The target is a type II toxin-antitoxin system RelE/ParE family toxin from Bacteroidota.

Target sequence: MALTVEWSEDANESFERILDYLQSQWGLKVVRAFVRKTYEFLDLLVAFPEIGSVENSERQIRGFVLVKQITVFYIRKNDSIVLLNFYDNRQKPTSKRR

Starting binder sequence: NEEEEEEEEKESIKMKISILATAIRSWLEGPYEVALKTMKRILEQFEKLVAELDKKHGMSEKEKKKYESQFKKLKKIIKEEEEEQ

The two are predicted to dock like this:
Amino acid sequence: MALTVEWSEDANESFERILDYLQSQWGLKVVRAFVRKTYEFLDLLVAFPEIGSVENSERQIRGFVLVKQITVFYIRKNDSIVLLNFYDNRQKPTSKRR
Amino acid sequence: NEEEEEEEEKESIKMKISILATAIRSWLEGPYEVALKTMKRILEQFEKLVAELDKKHGMSEKEKKKYESQFKKLKKIIKEEEEEQ
Repeated sequence: MALTVEWSEDANESFERILDYLQSQWGLKVVRAFVRKTYEFLDLLVAFPEIGSVENSERQIRGFVLVKQITVFYIRKNDSIVLLNFYDNRQKPTSKRR
Repeated sequence: NEEEEEEEEKESIKMKISILATAIRSWLEGPYEVALKTMKRILEQFEKLVAELDKKHGMSEKEKKKYESQFKKLKKIIKEEEEEQ
């Protein structure tokens, strides 16, 4: 059967921060393109769980560069793939602080 | 409408082609010799998606040359890695 994709809390939060950043910098059209590319990648990830490069062999963490500045990290479990986080090395710290 | 749906399908296929090409290049820069089997399967999927794009939506001559060039480069890289093993 096909693998399922699970989103960790960290993956959800980092993804949302990236979307906020992209919208603030380049607008909603760029956000939509990134979201679409992310989900197209997830379709391929299910078919090819080894598509990402091993970034930590002890933890079996793999990464895939979705766009130049953004890498998604994930791990394979028995019947699922768990997204760990989205890393954006150009994203400025996001804060809901006053 | 049907025109918007067809364009969305076309863009989906193009995005997947781009993702597969990126994966192959990333694997070739990595340390894993076993990855060649996976990359060969991914290259096969790349070729399949390009054929599907042409059959279902048509391709300009410029697009055909672009994908043919990408395919040749990726195939050559994989063959060179096979010969070194």

All structures and all effects on binding described here come from prediction, not measurement.

## Candidate 1

The combination p.Glu11Tyr/p.Ser18Val/p.Trp27Asp is predicted to be severely damaging, leaving the starting design as the incumbent. In the binder's first helix, Glu11 and Ser18 only graze target Arg36 and Lys37, while Trp27 rests on target Glu50. An aspartate there might repel that glutamate, but the candidate has no reliable pose in which to check.

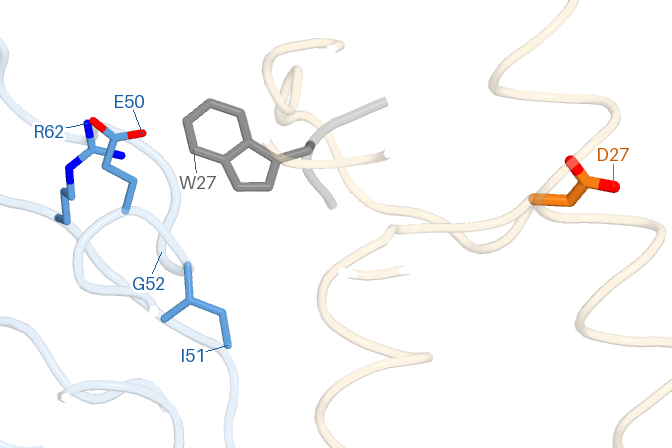
The change p.Trp27Asp laid onto the earlier pose, with the old side chain gray, the new one orange, and target Glu50, Ile51, Gly52 and Arg62 blue. The close-ups each come from a single predicted structure, whose polar contacts are dashed; some don't hold up in repeat predictions, and the text doesn't count them.

## Candidate 2

For p.Met15Arg/p.Leu20Ala/p.Ser26Gln/p.Tyr32Met, heavy damage is predicted, and no dependable pose emerges. Binder Met15 normally lies against target Arg36, Lys37 and Glu40, Leu20 against target Leu44, and Ser26 hydrogen-bonds to target Ser53. Arginine beside basic residues could be costly, as could the shorter hydrophobic reach of alanine.

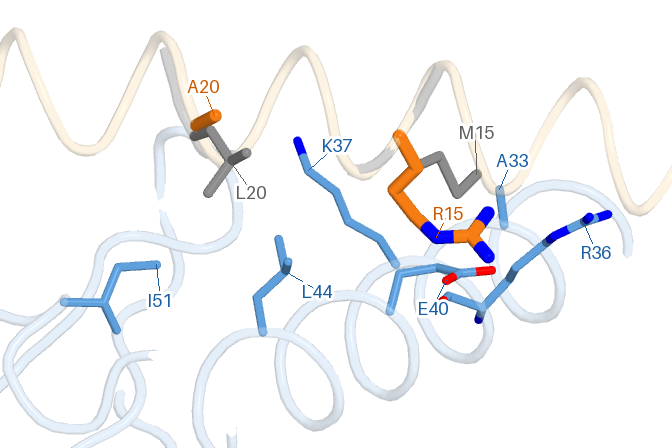
The changes p.Met15Arg/p.Leu20Ala laid onto the earlier pose near target Arg36, Lys37, Glu40 and Leu44.

## Candidate 3

The pair p.Glu8Asp/p.Arg41Glu is predicted to be advantageous and becomes the incumbent. Asp8 keeps a backbone hydrogen bond with target Arg36 and adds a salt bridge to it. In the second helix, Glu41 barely reaches target Phe48, where arginine had packed, while binder Tyr32 settles against target Ser53. The new charge pair is a plausible source of the gain, though neither change is tested alone.

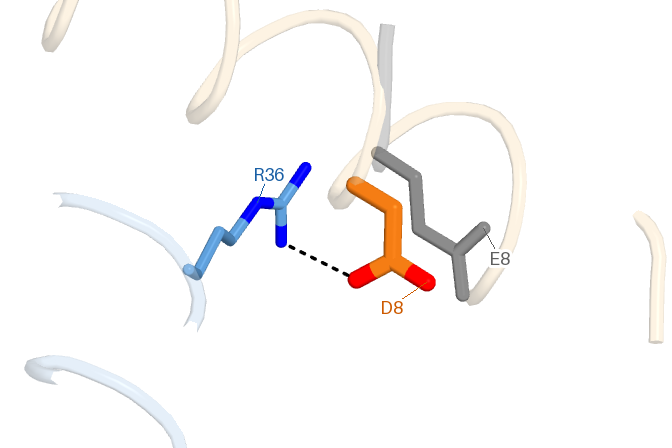
The change p.Glu8Asp beside target Arg36.

## Candidate 4

With p.Met15Gln/p.Lys16Phe/p.Ala23Gln/p.Glu33Asp, the prediction is severe damage. The binder cannot be placed with confidence, so explanations rest on the incumbent. Phenylalanine cannot reproduce the salt bridges from Lys16 to target Glu40 and Asp43, and glutamine brings polar bulk to where Ala23 meets target Ile51.

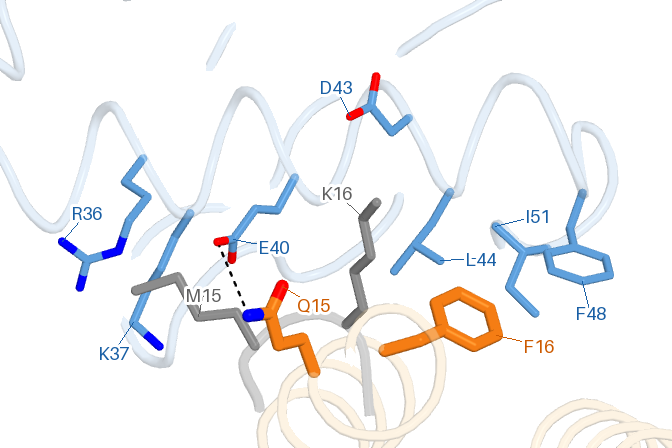
The changes p.Lys16Phe/p.Met15Gln with target Arg36, Lys37, Glu40, Asp43 and Leu44.

## Candidate 5

The set p.Met15Ala/p.Tyr32Gly/p.Glu33Asp/p.Ala35Ser is predicted to be tolerated, about level with the incumbent, and is not kept. Ala15 still touches target Lys37 and Glu40. In the binder's loop, Gly32 loses contact, but Asp33 forms a salt bridge with target Arg62 and Ser35 a hydrogen bond with target Glu50. These gains may offset losses elsewhere, including the bridge from binder Lys16 to target Asp43.

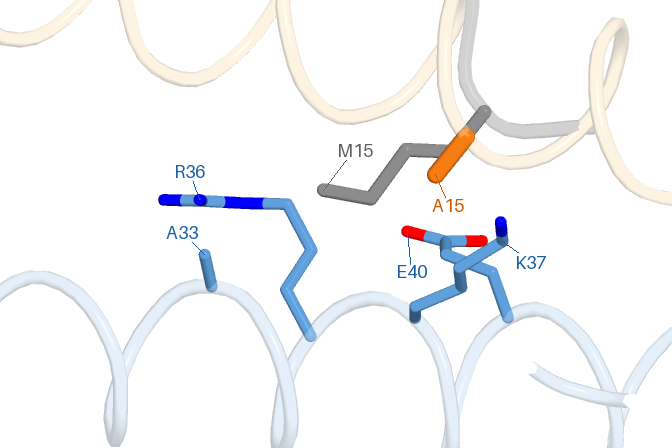
The change p.Met15Ala near target Ala33, Arg36, Lys37 and Glu40.

## Candidate 6

Severe damage is predicted for p.Asp8Glu/p.Leu20Gln/p.Tyr32Phe, which yields no trustworthy pose. Position 8 merely returns to its starting residue, and position 32 has already accepted glycine. Suspicion therefore falls on Gln20, which puts a polar amide where leucine packed against target Leu44.

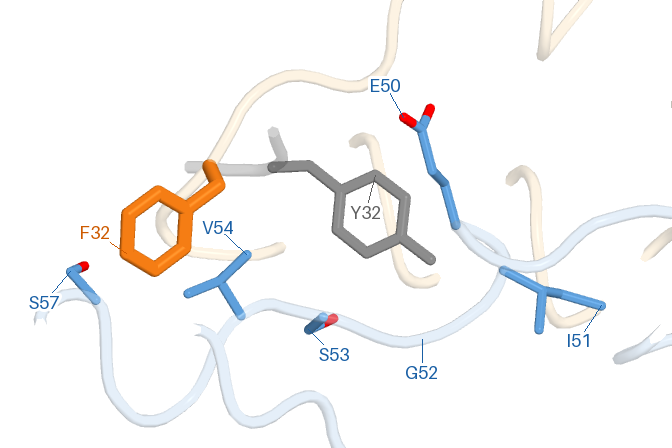
The change p.Tyr32Phe laid onto the earlier pose near target Glu50, Ser53 and Val54.

## Candidate 7

The changes p.Thr22Ile/p.Tyr32Leu/p.Val34His/p.Gln45Ile are predicted to be strongly damaging. Binder positions 22, 32 and 34 lose their hold on target Phe64, Ser53 and Glu50, respectively, while Ile45 stays on target Phe48. Binder Trp27 gains contacts along target Ile51 to Ser53, apparently too little to compensate. A more hydrophobic residue, as at position 22, does not necessarily pack better.

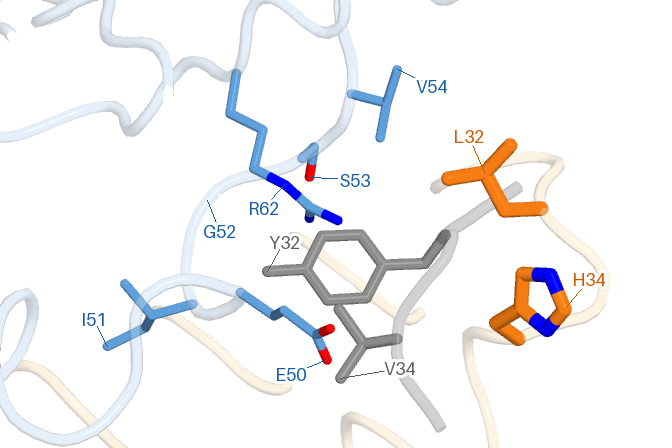
The changes p.Tyr32Leu/p.Val34His beside target Glu50 to Val54 and Arg62.

## Candidate 8

On its own, p.Lys16Met is predicted to be damaging. Methionine preserves the packing against target Glu40 and Leu44 but loses the salt bridges to target Glu40 and Asp43. This isolated change suggests that the site needs both parts of lysine: a hydrocarbon stem for packing and a positive tip for the acidic patch.

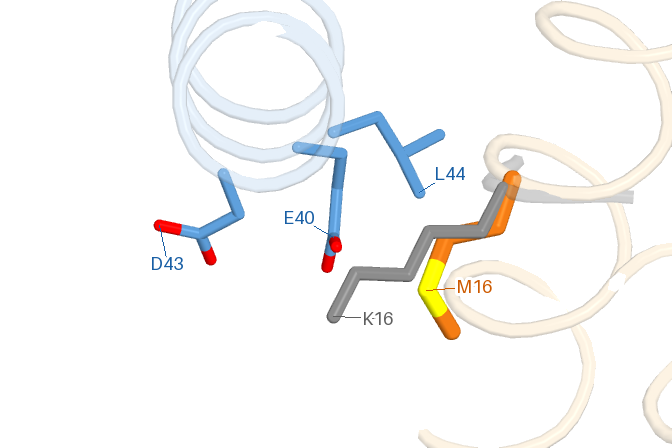
The change p.Lys16Met with target Glu40, Asp43 and Leu44.

## Candidate 9

The prediction for p.Ile19Lys/p.Tyr32Phe/p.Glu41Gln is that it is damaging. Ile19 sits centrally, against target Lys37, Glu40, Phe41, Leu44 and Phe64, whereas Lys19 pairs with target Asp43. The binder adopts a different pose, with Phe32 on a largely hydrophobic patch that includes target Leu22 and Phe34. A charge probably suits the central site poorly, which could explain the move.

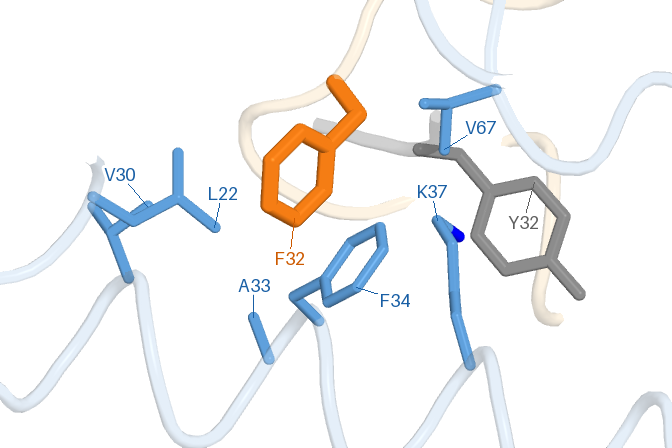
The change p.Tyr32Phe, with the old binder laid onto the new pose, near target Leu22, Val30, Phe34 and Val67.

## Candidate 10

Together, p.Asp8Glu/p.Met15Asp/p.Arg25Glu/p.Gln45His are predicted to be damaging. The pose shifts: binder positions 8 and 15 disengage, Lys16 loses its bridge to target Asp43, and His45 meets target Ile51 instead of Phe48. Position 25 makes no steady contact either way. Repulsion between Asp15 and target Glu40 is one possible cause.

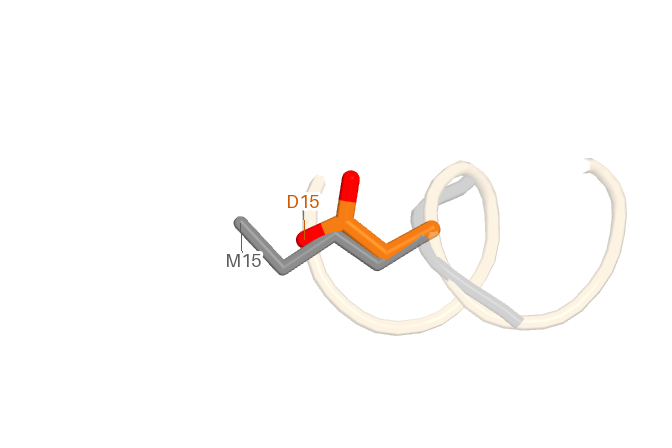
The change p.Met15Asp, with the old binder laid onto the new pose and no target residue close enough to draw.

## Candidate 11

An advantage is predicted for p.Tyr32Arg/p.Glu33Asp/p.Val34Arg/p.Gln45Val, which takes over as the incumbent. Arg32 makes no steady contact, but Asp33 hydrogen-bonds to the backbone of target Val54. Arg34 stretches along target Glu50 to Ser53, bonding to the Ile51 backbone and to Ser53, although it approaches the like charge of target Arg62. Val45 keeps the packing on target Phe48. The better-anchored loop may account for the gain.

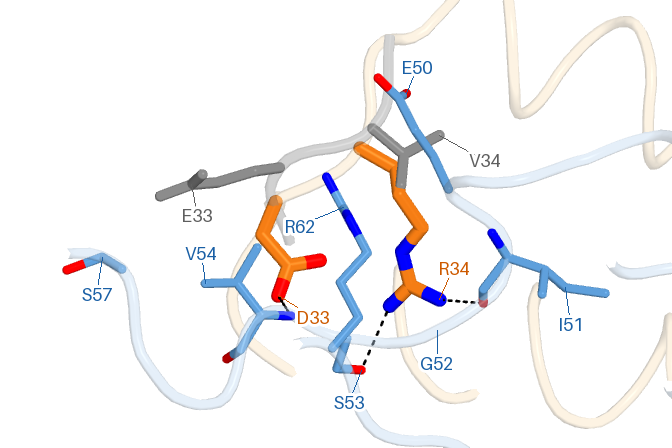
The changes p.Val34Arg/p.Glu33Asp beside target Glu50 to Val54 and Arg62.

## Candidate 12

The single change p.Ser18Trp is predicted to be tolerated, with no clear gain, and is not adopted. The large ring packs on target Lys37 and Leu66, where serine hardly touched the target. However, binder Asp8 and Glu11 lose contacts with target Arg36, and Ile19 with target Lys37. The added surface seems to be paid for elsewhere along the helix.

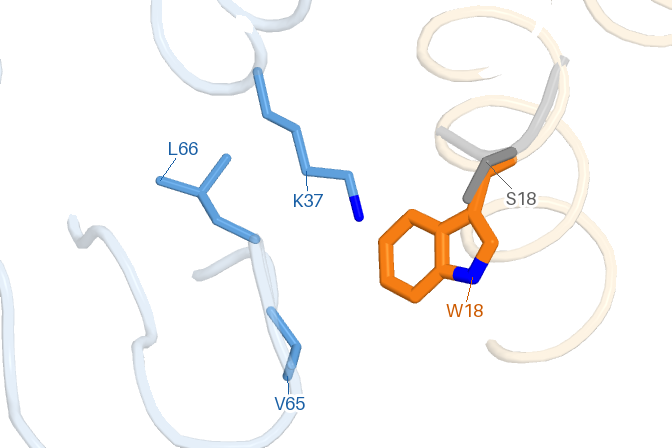
The change p.Ser18Trp with target Lys37, Val65 and Leu66.

## Candidate 13

The trio p.Asp8Glu/p.Arg34Thr/p.Val45His is predicted to be damaging. Glu8 retains the bonds to target Arg36, and His45 still packs on target Phe48, though binder Glu41 slips off that ring. Thr34 trades arginine's broad reach for packing on target Glu50 and a hydrogen bond to its backbone. These contacts do not reveal which change is responsible.

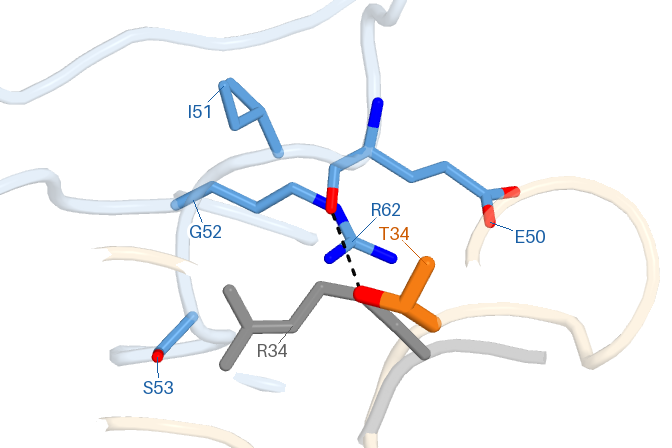
The change p.Arg34Thr near target Glu50 to Ser53 and Arg62.

## Candidate 14

For p.Asp8Glu/p.Glu11Asp/p.Ile19Leu/p.Ala23Lys, the predicted damage is severe, and the pose is unresolved. Leucine keeps the hydrophobicity of Ile19 but alters its shape, while lysine puts a long, charged chain where Ala23 meets target Ile51. Either could disturb a close fit, and the changes facing target Arg36 may also contribute.

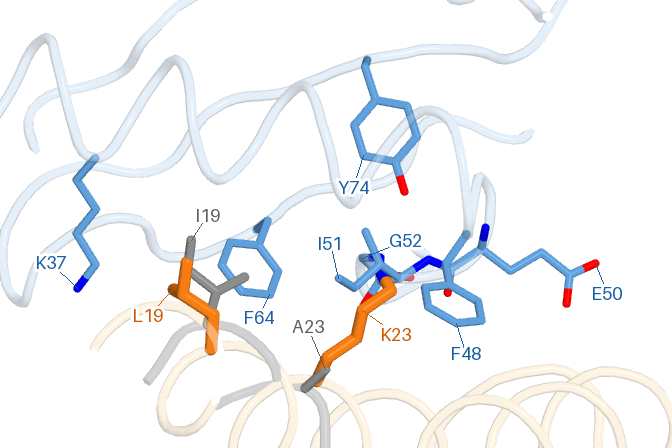
The changes p.Ile19Leu/p.Ala23Lys laid onto the earlier pose near target Lys37, Ile51 and Phe64.

## Candidate 15

Alone, p.Arg34Thr is predicted to be advantageous, and it is carried forward. Threonine again packs on target Glu50 and bonds to its backbone, and no longer places a positive charge near target Arg62. That relief may outweigh the reduced packing and lost hydrogen bonds, including those of binder Ser26 and Thr38. The damage in candidate 13 thus points to Glu8, His45 or both.

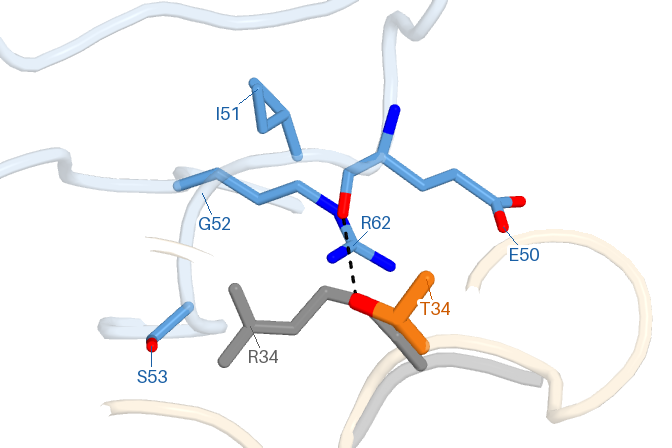
The change p.Arg34Thr with target Glu50, Ile51, Gly52, Ser53 and Arg62.

## Candidate 16

The set p.Asp8Trp/p.Ser12Arg/p.Met15Trp/p.Ile19Trp is predicted to be damaging. Trp19 keeps the central contacts and reaches target Leu66, and Arg12 forms a salt bridge with target Glu40. Yet Trp8 gives up the bonds to target Arg36, Trp15 touches only target Lys37, and binder Lys16 stops packing on target Glu40 and Leu44. So much bulk may prevent the helix from seating closely.

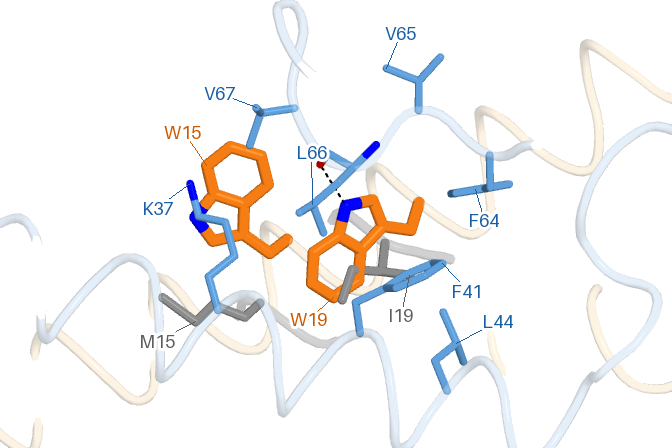
The changes p.Ile19Trp/p.Met15Trp with target Lys37, Phe41, Leu44, Phe64 and Leu66.

## Candidate 17

The pair p.Met15Gln/p.Ala23Tyr is predicted to be severely damaging, with no credible pose. Every larger residue tried at position 23 has accompanied such a loss, suggesting little room beside target Ile51. Gln15, which replaces packing residue Met15 opposite target Lys37 and Glu40, also appeared in candidate 4, so its share remains uncertain.

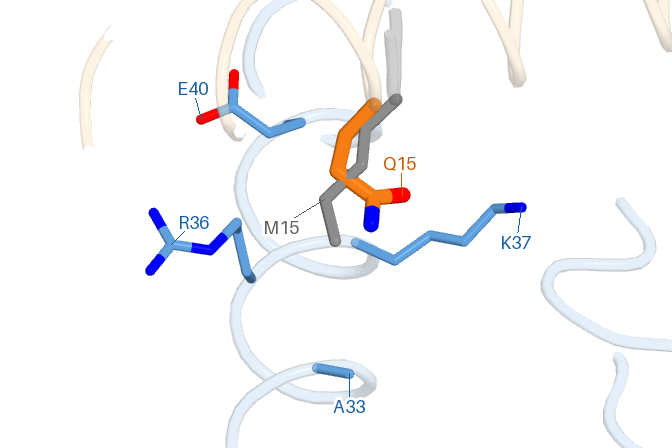
The change p.Met15Gln near target Ala33, Arg36, Lys37 and Glu40.

## Candidate 18

The combination p.Glu6Lys/p.Met15Ala/p.Gly30Asn is predicted to be advantageous and replaces the incumbent. Positions 6 and 30 have no steady target contact before or after, and Ala15 touches only target Glu40. Binder Ser12 now packs on Glu40 too, and Ser18 hydrogen-bonds to target Lys37, although Asp8 loses its backbone bond. The smaller side chain may let the helix settle, but indirect effects of the other changes cannot be excluded.

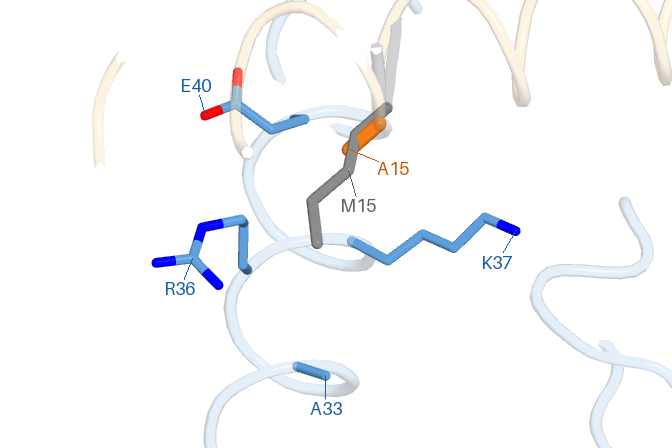
The change p.Met15Ala opposite target Ala33, Arg36, Lys37 and Glu40.

## Candidate 19

Heavy damage is predicted for p.Ser12Thr/p.Ile42Asp/p.Val45Ile, which cannot be docked with confidence. Binder Ile42 packs on target Phe48 and Ile51, a hydrophobic surface ill suited to aspartate. That is the likeliest explanation, though extra bulk from Thr12 against target Glu40, or Ile45 against Phe48, could contribute.

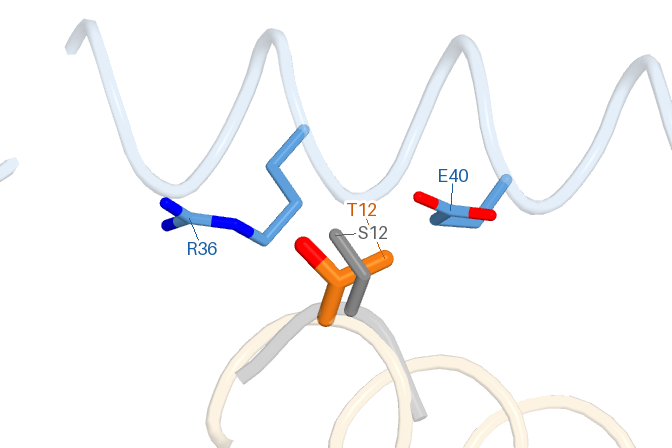
The change p.Ser12Thr laid onto the earlier pose near target Arg36 and Glu40.

## The resulting design

Candidate 18 is the best overall, with a confidently modelled interface and a large predicted advantage over the start. It carries p.Glu6Lys/p.Glu8Asp/p.Met15Ala/p.Gly30Asn/p.Tyr32Arg/p.Glu33Asp/p.Val34Thr/p.Arg41Glu/p.Gln45Val.

Final binder sequence: NEEEEKEDEKESIKAKISILATAIRSWLENPRDTALKTMKEILEVFEKLVAELDKKHGMSEKEKKKYESQFKKLKKIIKEEEEEQ

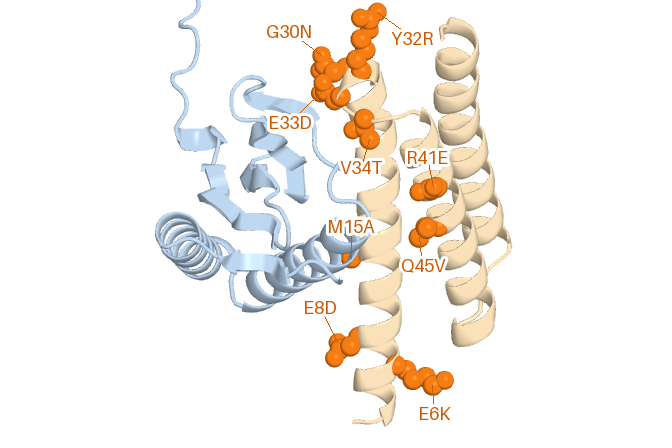
The final complex, with the target pale blue, the binder pale orange and side chains that differ from the start as orange spheres.

## What the target wants

The predictions favor a hydrophobic center on the binder's first helix: Ile19 against target Phe41, Leu44 and Phe64, Leu20 against target Leu44, Thr22 against target Phe64, and a small Ala23 against target Ile51. On the second helix, Ile42 and Val45 cover target Phe48.

Around this center, they favor complementary polar groups: Asp8 for target Arg36, Ser12 and Lys16 for target Glu40, and Ser18 for target Lys37, with alanine sufficient at position 15. In the loop, the short polar side chains of Asp33 and Thr34 accompany hydrogen bonds to the target backbone at Val54 and Glu50 and to target Arg62.

The clearest things to avoid, each tested alone, are removing the charge of Lys16 and keeping arginine rather than threonine at position 34. Combined changes also argue, less firmly, against charge at binder positions 19 and 42, a small or polar residue at 20, anything larger than alanine at 23, and several bulky rings along the first helix.